Mutating an antibody Fv against an ArsR family transcriptional regulator

The starting design is an antibody Fv that sits on its target, an ArsR family transcriptional regulator, using loops from both the heavy and light chains. Every structure here is a prediction, and every statement about binding is inferred from those structures without any measurement.

Target sequence: MDRQTAEQLAKLLKAVADPARLQLLALINSSPGKSACACDLTQPLGLSQPTVSHHLKVLKEAGIVDREQRGTWAWFSINQSRLQQIAQALA

Starting design: VH: QVQLQESGPGLVKPSQTLSLTCSFSGFSSKYSLPTYGWIRQPSGKGLEWLAHIFYNDEKSYNPSLKSRLTISKDTSKNQVSLKITSVTAADTAVYFCARAWGRSGVLESWGQGTLVTVSS VL: DIQMTQSTSSLSASVGDRVTITCRASQSISNLLNWYQQKPGKAVKLLIYWAKNLESGVPSRFSGSGSGTDYTLTISSLQQEDFATYFCQQSYDESVTFGQGTKLEIK

Predicted complex (target, then binder):
């Protein structure tokens, strides 16, 4: 693995290396099409809305989730290819 | 795979209360966030949503029927129930239960339905 | 309540035909539109969710399109098992509403 690839992979790994972010990803992964309303991402995890917003922003900036406004709610979808990049590199 | 099975009285007299039960079985993960709903279909007609009970026990009812409807859930028995008070012939229908993830509104799984006839 | 209209109540077609079923919402619903199949003697089946996403296990001949108020379910090459009634449903509002259904019959 060259240095540039290692740097890009390290950025992705740092984004998922947090218990709350792993729980958020697991919760979103359980939803239809791996896309969940922000309204369903707080109570099931016992997290406050500011905490969830922070973690979703971290995941979004790393390209691991995508945000889309649907009506009055923001929806977050897993970018499956980014998760597959992590899994393949660590195999 | 979660499976849903409706059960009901078959025949109910006018003015009585109709009670329906939906039993669920099968695999469900910790993050399934189950929301259960009731939908009915009069013979030869379309689908009419009646009520949902969300994973957090919040409830939502069809506004035109709300005064007559009560939805409840017993997770220890894996059951959701619906009561419709003061029934008339207009309540004759096949009654379905269905399951969605969270507040997605996507009815991923449906039961086979149970026919209820309101007749004197 | 958001009204869902399927202008065609019944449609006749032959095996191999391309079939299009339409659904119109009384207001924009931001692609929060689902399609279901109801066959006699079987449970109702989810086909398409959120306008265009194919549910797992559903054949690729089914597809969804549309935006705003106008949505379409397409079956690219009709099969014998596709004769059924098809419903659209909006999930934009918690007060869920369905179209009245389009029955697809063999010609």
């Amino acid at each position: 693995m060259d240095r540039q690839t290692a740097e890009q992979l390290a950025k992705l790994l740092k984004a998922v290396a947090d218990p709350a972010r792993l729980q958020l990803l697991a919760l979103i992964n359980s939803s239809p099409g791996k896309s969940a309303c922000a309204c369903d991402l707080t109570q099931p995890l016992g997290l406050s809305q500011p905490t969830v917003s922070h973690h979703l922003k971290v995941l979004k900036e790393a390209g691991i989730v995508d945000r889309e406004q649907r009506g009055t709610w923001a929806w977050f979808s897993i970018n499956q290819s980014r998760l597959q990049q992590i899994a393949q590199a660590l195999a | 795979q979660v499976q849903l099975q409706e059960s009901g009285p078959g025949l109910v007299k006018p003015s009585q209360t109709l009670s329906l039960t939906c039993s669920f079985s099968g695999f469900s993960s910790k993050y399934s966030l189950p929301t259960y709903g009731w939908i009915r279909q009069p013979s030869g007609k379309g689908l009419e949503w009646l009520a949902h009970i969300f994973y957090n026990d919040e409830k939502s009812y069809n506004p035109s029927l709300k005064s007559r409807l009560t939805i409840s859930k017993d997770t220890s028995k894996n059951q959701v129930s619906l009561k419709i008070t003061s029934v008339t012939a207009a309540d004759t229908a096949v009654y379905f239960c269905a399951r969605a993830w969270g507040r997605s509104g996507v009815l991923e799984s449906w039961g086979q339905g149970t026919l209820v006839t309101v007749s004197s | 309540d958001i009204q869902m209209t399927q202008s065609t109540s019944s449609l006749s077609a032959s095996v191999g035909d391309r079939v299009t079923i339409t659904c119109r919402a009384s207001q924009s619903i931001s692609n929060l539109l689902n399609w279901y199949q109801q066959k006699p003697g079987k449970a109702v089946k989810l086909l398409i969710y959120w306008a265009k996403n194919l549910e797992s296990g559903v054949p690729s001949r089914f597809s969804g399109s549309g935006s705003g108020t106008d949505y379409t379910l397409t079956i690219s090459s009709l099969q014998q098992e596709d004769f059924a009634t098809y419903f659209c449903q909006q999930s934009y509002d918690e007060s869920v509403t369905f179209g009245q259904g389009t029955k697809l019959e063999i010609k």

Binder residues carry H: or L: for the heavy or light chain, and target residues have no prefix. Numbering runs sequentially along each chain and follows no antibody scheme.

On the heavy side, H:Y31 rests against L27, H:L33 against D40 and P44, and H:W101 against P32. H:Y55 hydrogen-bonds to D40, as does the backbone of H:R103, a residue that also touches C39. On the light side, L:Y49 and L:W50 cover P32, G33, S35 and W75 between them, while L:L32 meets R70 and L:Y92 meets G71. Each mutant is made from and compared with the template, meaning the best design so far.

H:L33→K puts a positive charge in CDR-H1, where leucine lies against D40 and P44. The mutation is predicted to weaken binding, and the Fv can no longer be placed reliably on the target. Lysine might seem a natural partner for D40, but the branched, nonpolar leucine probably fits the neighbouring proline ring better.

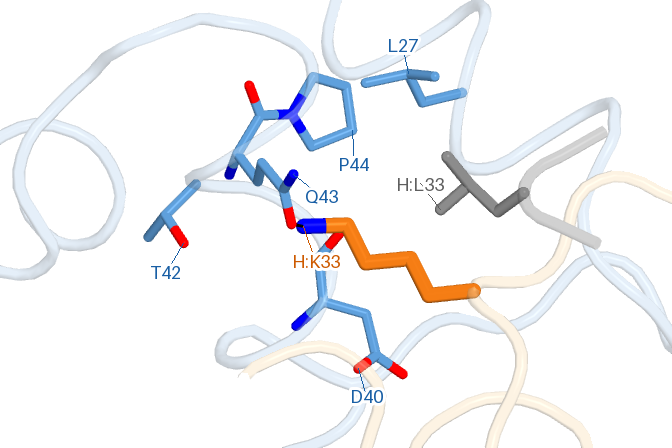
H:L33→K near L27, D40 and P44, with the old side chain in gray, the new one in orange and target residues in blue. Dashes in these pictures mark polar contacts in a single prediction; the description keeps to bonds found in a majority of the models.

H:S32→I replaces the adjacent serine, which has no consistent contact with the target. This mutant ranks worse, and its binding position is uncertain. A bulky, branched side chain may disturb the shape of CDR-H1 between two residues that do touch the target.

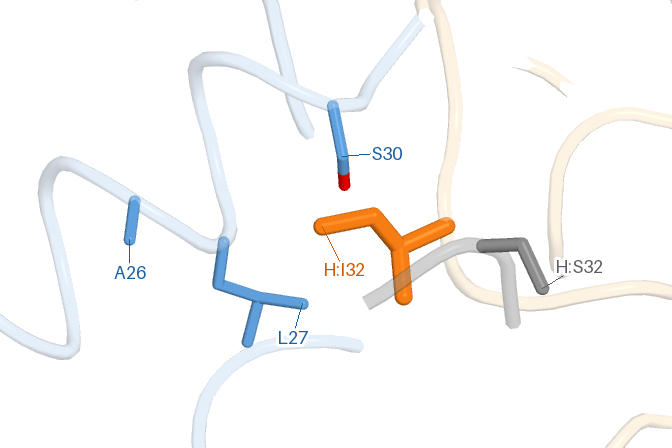
H:S32→I laid onto the template's pose, beside A26, L27 and S30.

H:E108→L swaps an acid for a hydrophobic residue in CDR-H3, at a position that makes no lasting target contact. Predicted affinity is lower. No dependable arrangement of the complex emerges, so contacts cannot explain the result, though the base of the loop may prefer a polar side chain.

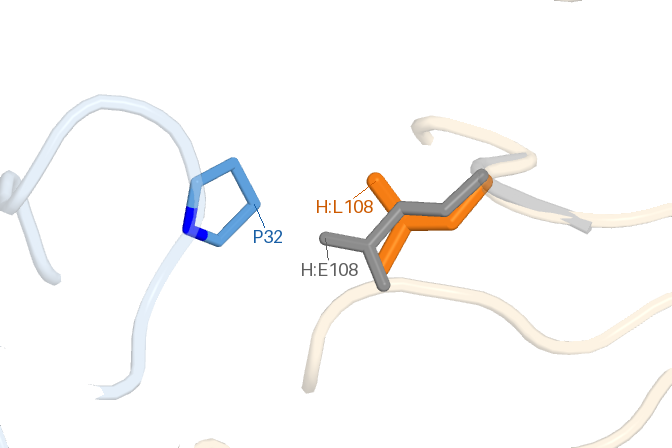
H:E108→L laid onto the template's pose, with P32.

H:Y36→L removes an aromatic ring from CDR-H1 that stays clear of the target. The mutant is expected to be a weaker binder, and it has no well-defined docking position. The tyrosine may support the binding loops from within the Fv in a way that leucine cannot.

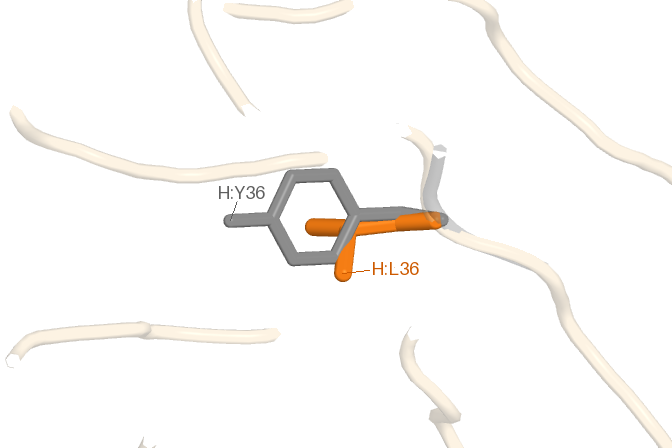
H:Y36→L laid onto the template's pose, with no target residue close enough to draw.

L:S30→Y adds a large ring to CDR-L1, where the serine does not regularly engage the target. The change is expected to reduce affinity. The placement of the Fv becomes doubtful, so no new contact can be assigned to the tyrosine. It may crowd the edge of the interface near R70 and G71.

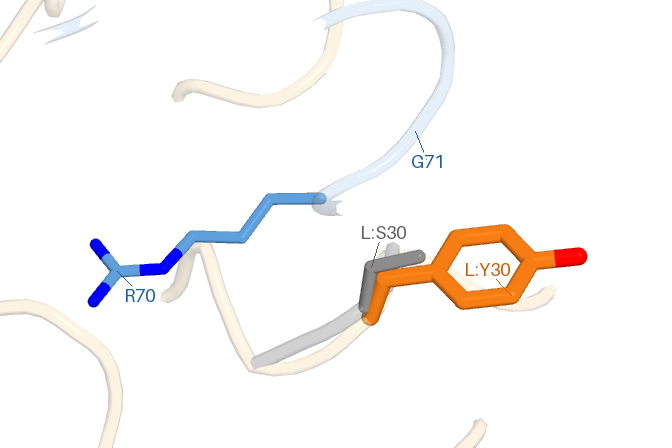
L:S30→Y laid onto the template's pose, beside R70 and G71.

H:W101→K exchanges the CDR-H3 tryptophan that lies against P32 for a flexible, charged residue. It ranks worse and yields no trustworthy model of the complex. A flat indole is a good partner for a proline ring, and lysine probably cannot replace that broad surface.

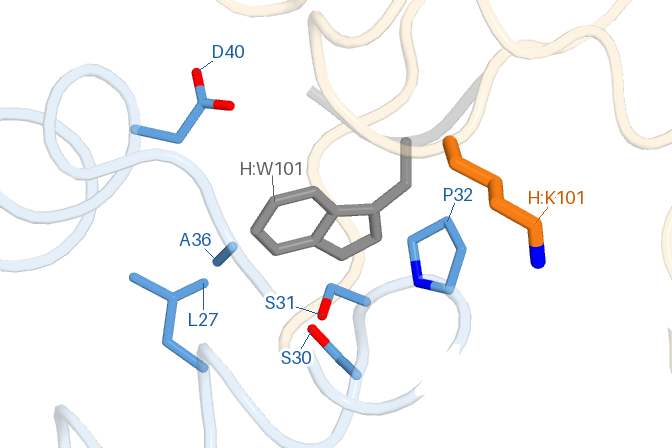
H:W101→K laid onto the template's pose, among L27, S30, P32, A36 and D40.

H:Y31→R changes the CDR-H1 tyrosine that rests on L27. Predicted affinity drops, and the Fv has no clear seat on the target. The helical surface around L27 is largely nonpolar, which likely suits an aromatic ring more than a charged guanidinium group.

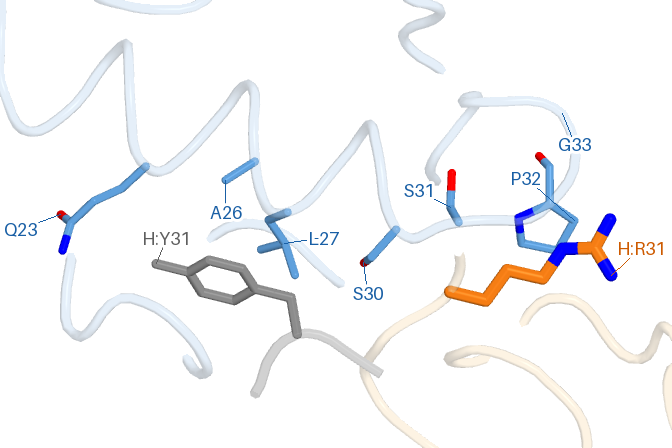
H:Y31→R laid onto the template's pose, near Q23, A26, L27 and S30.

H:L33→S returns to the leucine beside D40 and P44 and makes it small and polar. This is predicted to weaken binding, with the docking left unresolved. Since both a long charged residue and a short neutral one fare worse, hydrophobic bulk seems to be what this position supplies. The starting design is still the template.

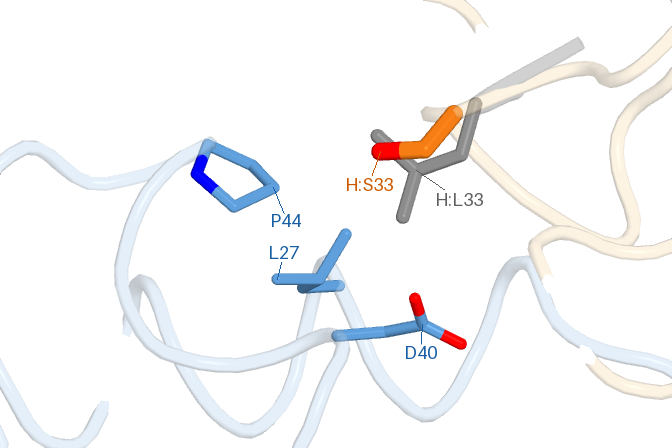
H:L33→S laid onto the template's pose, with L27, D40 and P44.

H:R103→H alters the CDR-H3 arginine that touches C39 and D40 and bonds to D40 through its backbone. The mutation is predicted to strengthen binding, and this mutant becomes the template. Histidine keeps those contacts, adds a side-chain hydrogen bond to D40 and reaches W73, while L:Y92 gains contact with R70. The compact imidazole probably holds a hydrogen-bonding nitrogen at a distance that suits D40 better than the long arginine does.

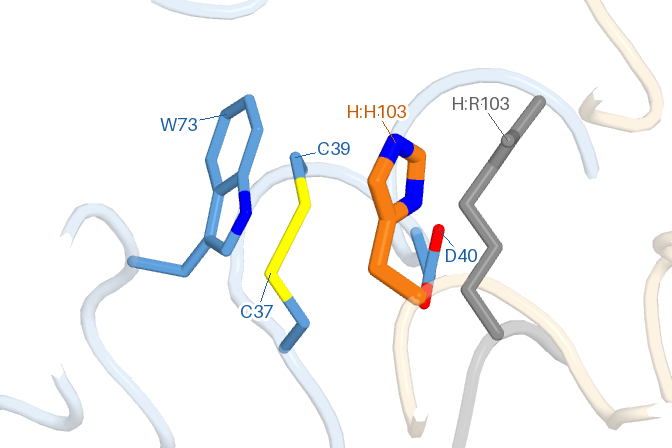
H:R103→H with C37, C39, D40 and W73.

H:H103→V trades that histidine, with its bonds to D40 and its contact with C39 and W73, for a small hydrophobic residue. The result is expected to be a weaker binder, and its orientation on the target is uncertain. Valine has no side-chain hydrogen bond to offer, and its branching may also strain the backbone that meets D40. Histidine stays.

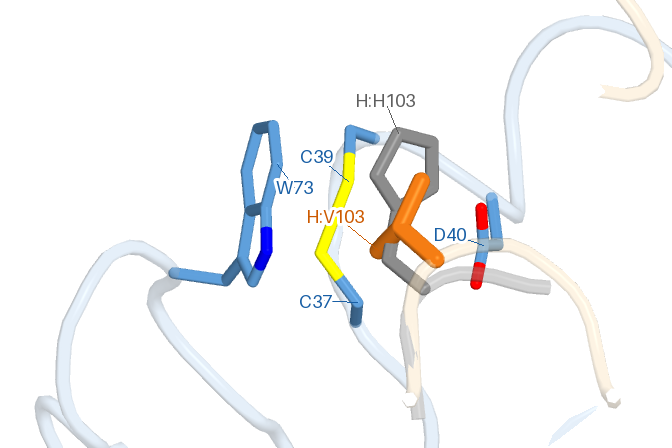
H:H103→V with C37, C39, D40 and W73.

H:V106→I adds one carbon to a CDR-H3 valine that has no stable contact with the target. Predicted affinity is higher, and the mutation joins H:R103→H in the template. Isoleucine reaches P32 and the Fv shifts, bringing H:Y31 against A26 and L45 and H:L33 against L27. In exchange, H:L33 leaves D40, H:Y55 leaves Q43 and H:H103 leaves W73. The gain may come as much from the closer fit of CDR-H1 on the nonpolar helical patch as from the isoleucine's own contact.

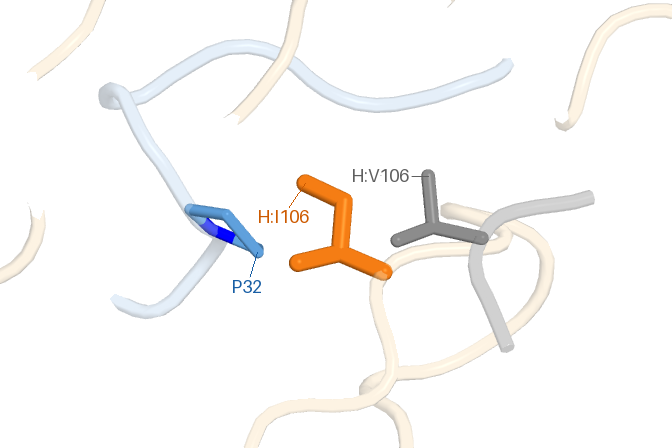
H:V106→I beside P32.

H:N56→R places a long, basic side chain in CDR-H2, where asparagine only grazes Q43. The mutant ranks worse and is set aside. Arginine forms a hydrogen bond to T42, and H:L33 and H:Y55 return to D40 and Q43, respectively. However, H:Y31 loses A26 and L45, and H:L33 loses L27. The new polar contact apparently does not repay the lost hydrophobic packing.

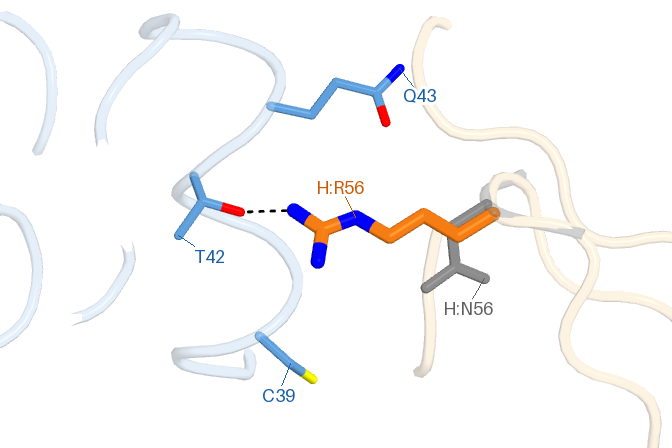
H:N56→R with C39, T42 and Q43, the template laid onto the mutant's pose.

L:W50→E puts an acid in place of the CDR-L2 tryptophan that covers P32, S35 and W75. Predicted affinity is about the same, and the template keeps its tryptophan. Glutamate only brushes G33 and R70. The hydrogen bond from L:Y49 moves from the backbone of G33 to that of P32, and L:Y92 loses G71. The tryptophan may contribute less than its size suggests, or attraction between glutamate and R70 may offset its loss.

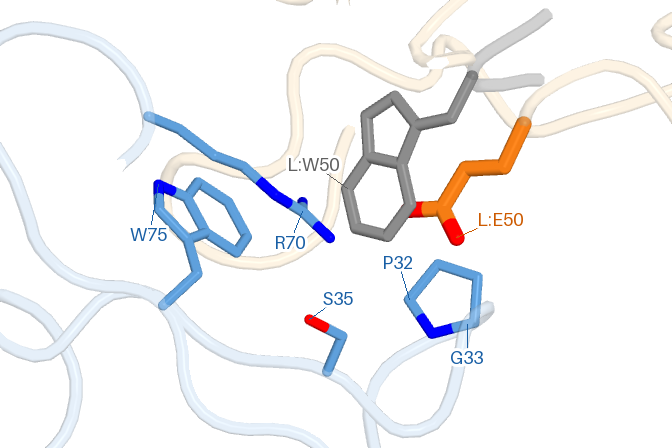
L:W50→E among P32, G33, S35, R70 and W75.

H:H103→K introduces a positive charge where histidine lies against C39 and hydrogen-bonds to D40. Predicted affinity is far lower, and no reliable binding position remains. With arginine, valine and lysine all ranking below histidine, the site seems to reward the ring's shape and hydrogen-bond geometry. An opposite charge near D40 is not enough.

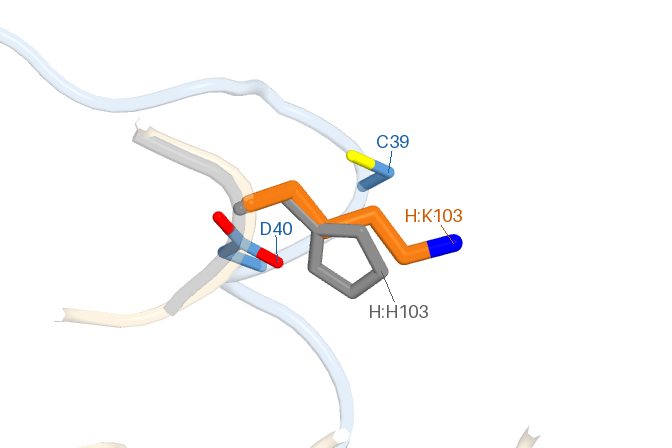
H:H103→K beside C39 and D40.

H:E108→Q turns the CDR-H3 glutamate, which now just skims P32, into its neutral amide. The mutation is expected to enhance affinity and is carried into the template. Glutamine touches P32 just as lightly, so the contacts do not account for the gain. Removing the charge while staying polar may help, which would fit the poorer result with leucine, although that mutant was made on an earlier template.

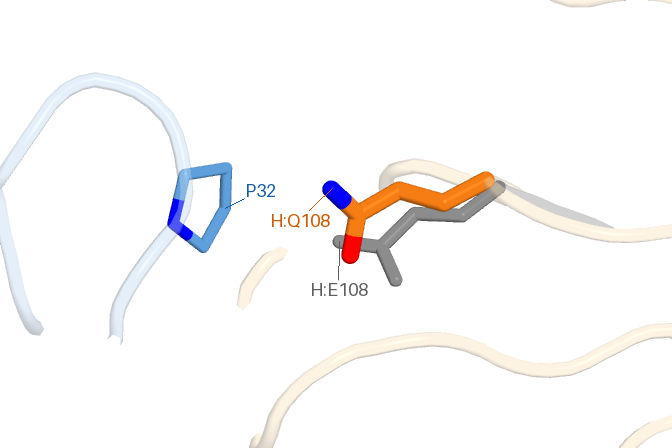
H:E108→Q beside P32.

H:I106→F enlarges the isoleucine that sits on P32 to an aromatic residue. This is expected to reduce affinity, so isoleucine is retained. Phenylalanine still meets P32, H:L33 regains D40, and H:Y55 touches Q43 and bonds to the backbone of C39. Meanwhile H:Y31 loses A26, L45 and its backbone hydrogen bond to S30. As with H:N56→R, a worse rank accompanies a looser fit of H:Y31. Valine seems too short here and phenylalanine too bulky to seat the Fv as isoleucine does.

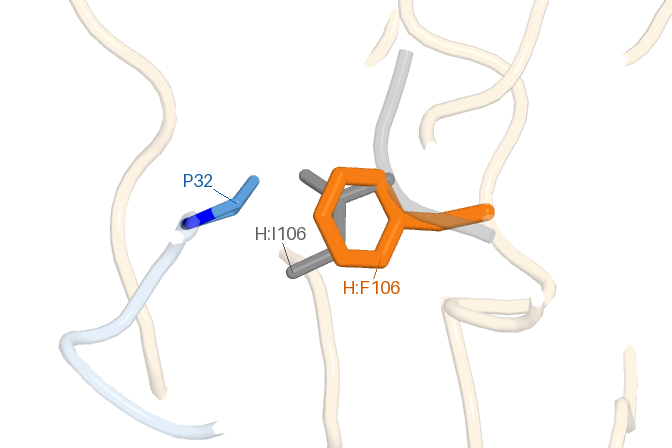
H:I106→F beside P32.

L:Y49→L replaces a framework tyrosine that leans on G33 and hydrogen-bonds to its backbone. The mutant ranks about level with the template and is not adopted. Leucine gives up the hydrogen bond and settles against P32, while L:W50 gains contact with R70. The new packing may balance the loss, or the bond may have been worth little.

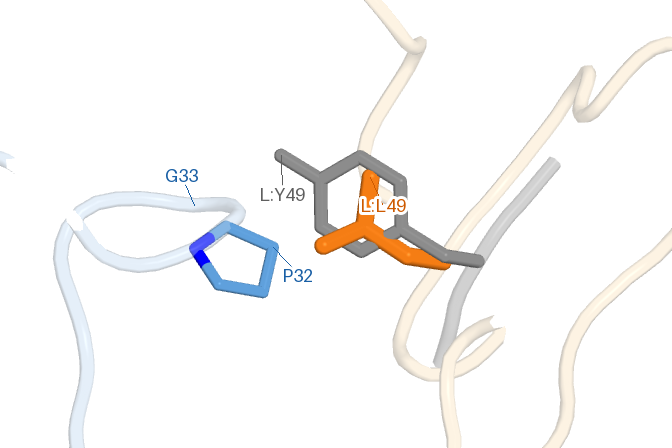
L:Y49→L with P32 and G33.

The best design overall is H:R103→H + H:V106→I + H:E108→Q, with all its mutations in CDR-H3. It ranks far better than the starting design, and its interface is predicted with moderate confidence.

Final design: VH: QVQLQESGPGLVKPSQTLSLTCSFSGFSSKYSLPTYGWIRQPSGKGLEWLAHIFYNDEKSYNPSLKSRLTISKDTSKNQVSLKITSVTAADTAVYFCARAWGHSGILQSWGQGTLVTVSS VL: DIQMTQSTSSLSASVGDRVTITCRASQSISNLLNWYQQKPGKAVKLLIYWAKNLESGVPSRFSGSGSGTDYTLTISSLQQEDFATYFCQQSYDESVTFGQGTKLEIK

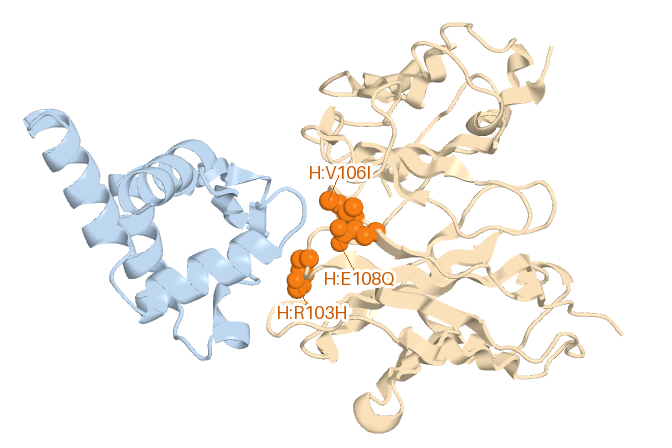
The final complex, with the target in pale blue, the binder in pale orange and the side chains that differ from the start as orange spheres.

Against this target, the predictions favor a binder that covers the nonpolar patch of A26, L27, P44 and L45, surrounds P32 and offers well-placed hydrogen bonds to D40. The patch is best served by an aromatic residue at H:31 and a hydrophobic one such as leucine at H:33. Around P32, the preference is for a medium-sized aliphatic residue at H:106 and tryptophan at H:101, which in the final model also hydrogen-bonds to S30 and spreads across L27, S31, A36 and D40. D40 is met by H:Y55 and by histidine at H:103, while a neutral polar residue is favored at H:108. The light-chain positions L:49 and L:50 appear more tolerant, on the evidence of one substitution each.

The predictions disfavor basic residues at H:31, H:33 and H:101, serine at H:33, and valine or especially lysine in place of H:H103. They also argue against extra bulk at H:32 or L:30 and leucine at H:36 or H:108, even though these positions have little or no direct contact. Arginine at H:56 and phenylalanine at H:106 are disfavored too, probably because the contacts they bring come at the cost of drawing H:Y31 away from A26 and L45.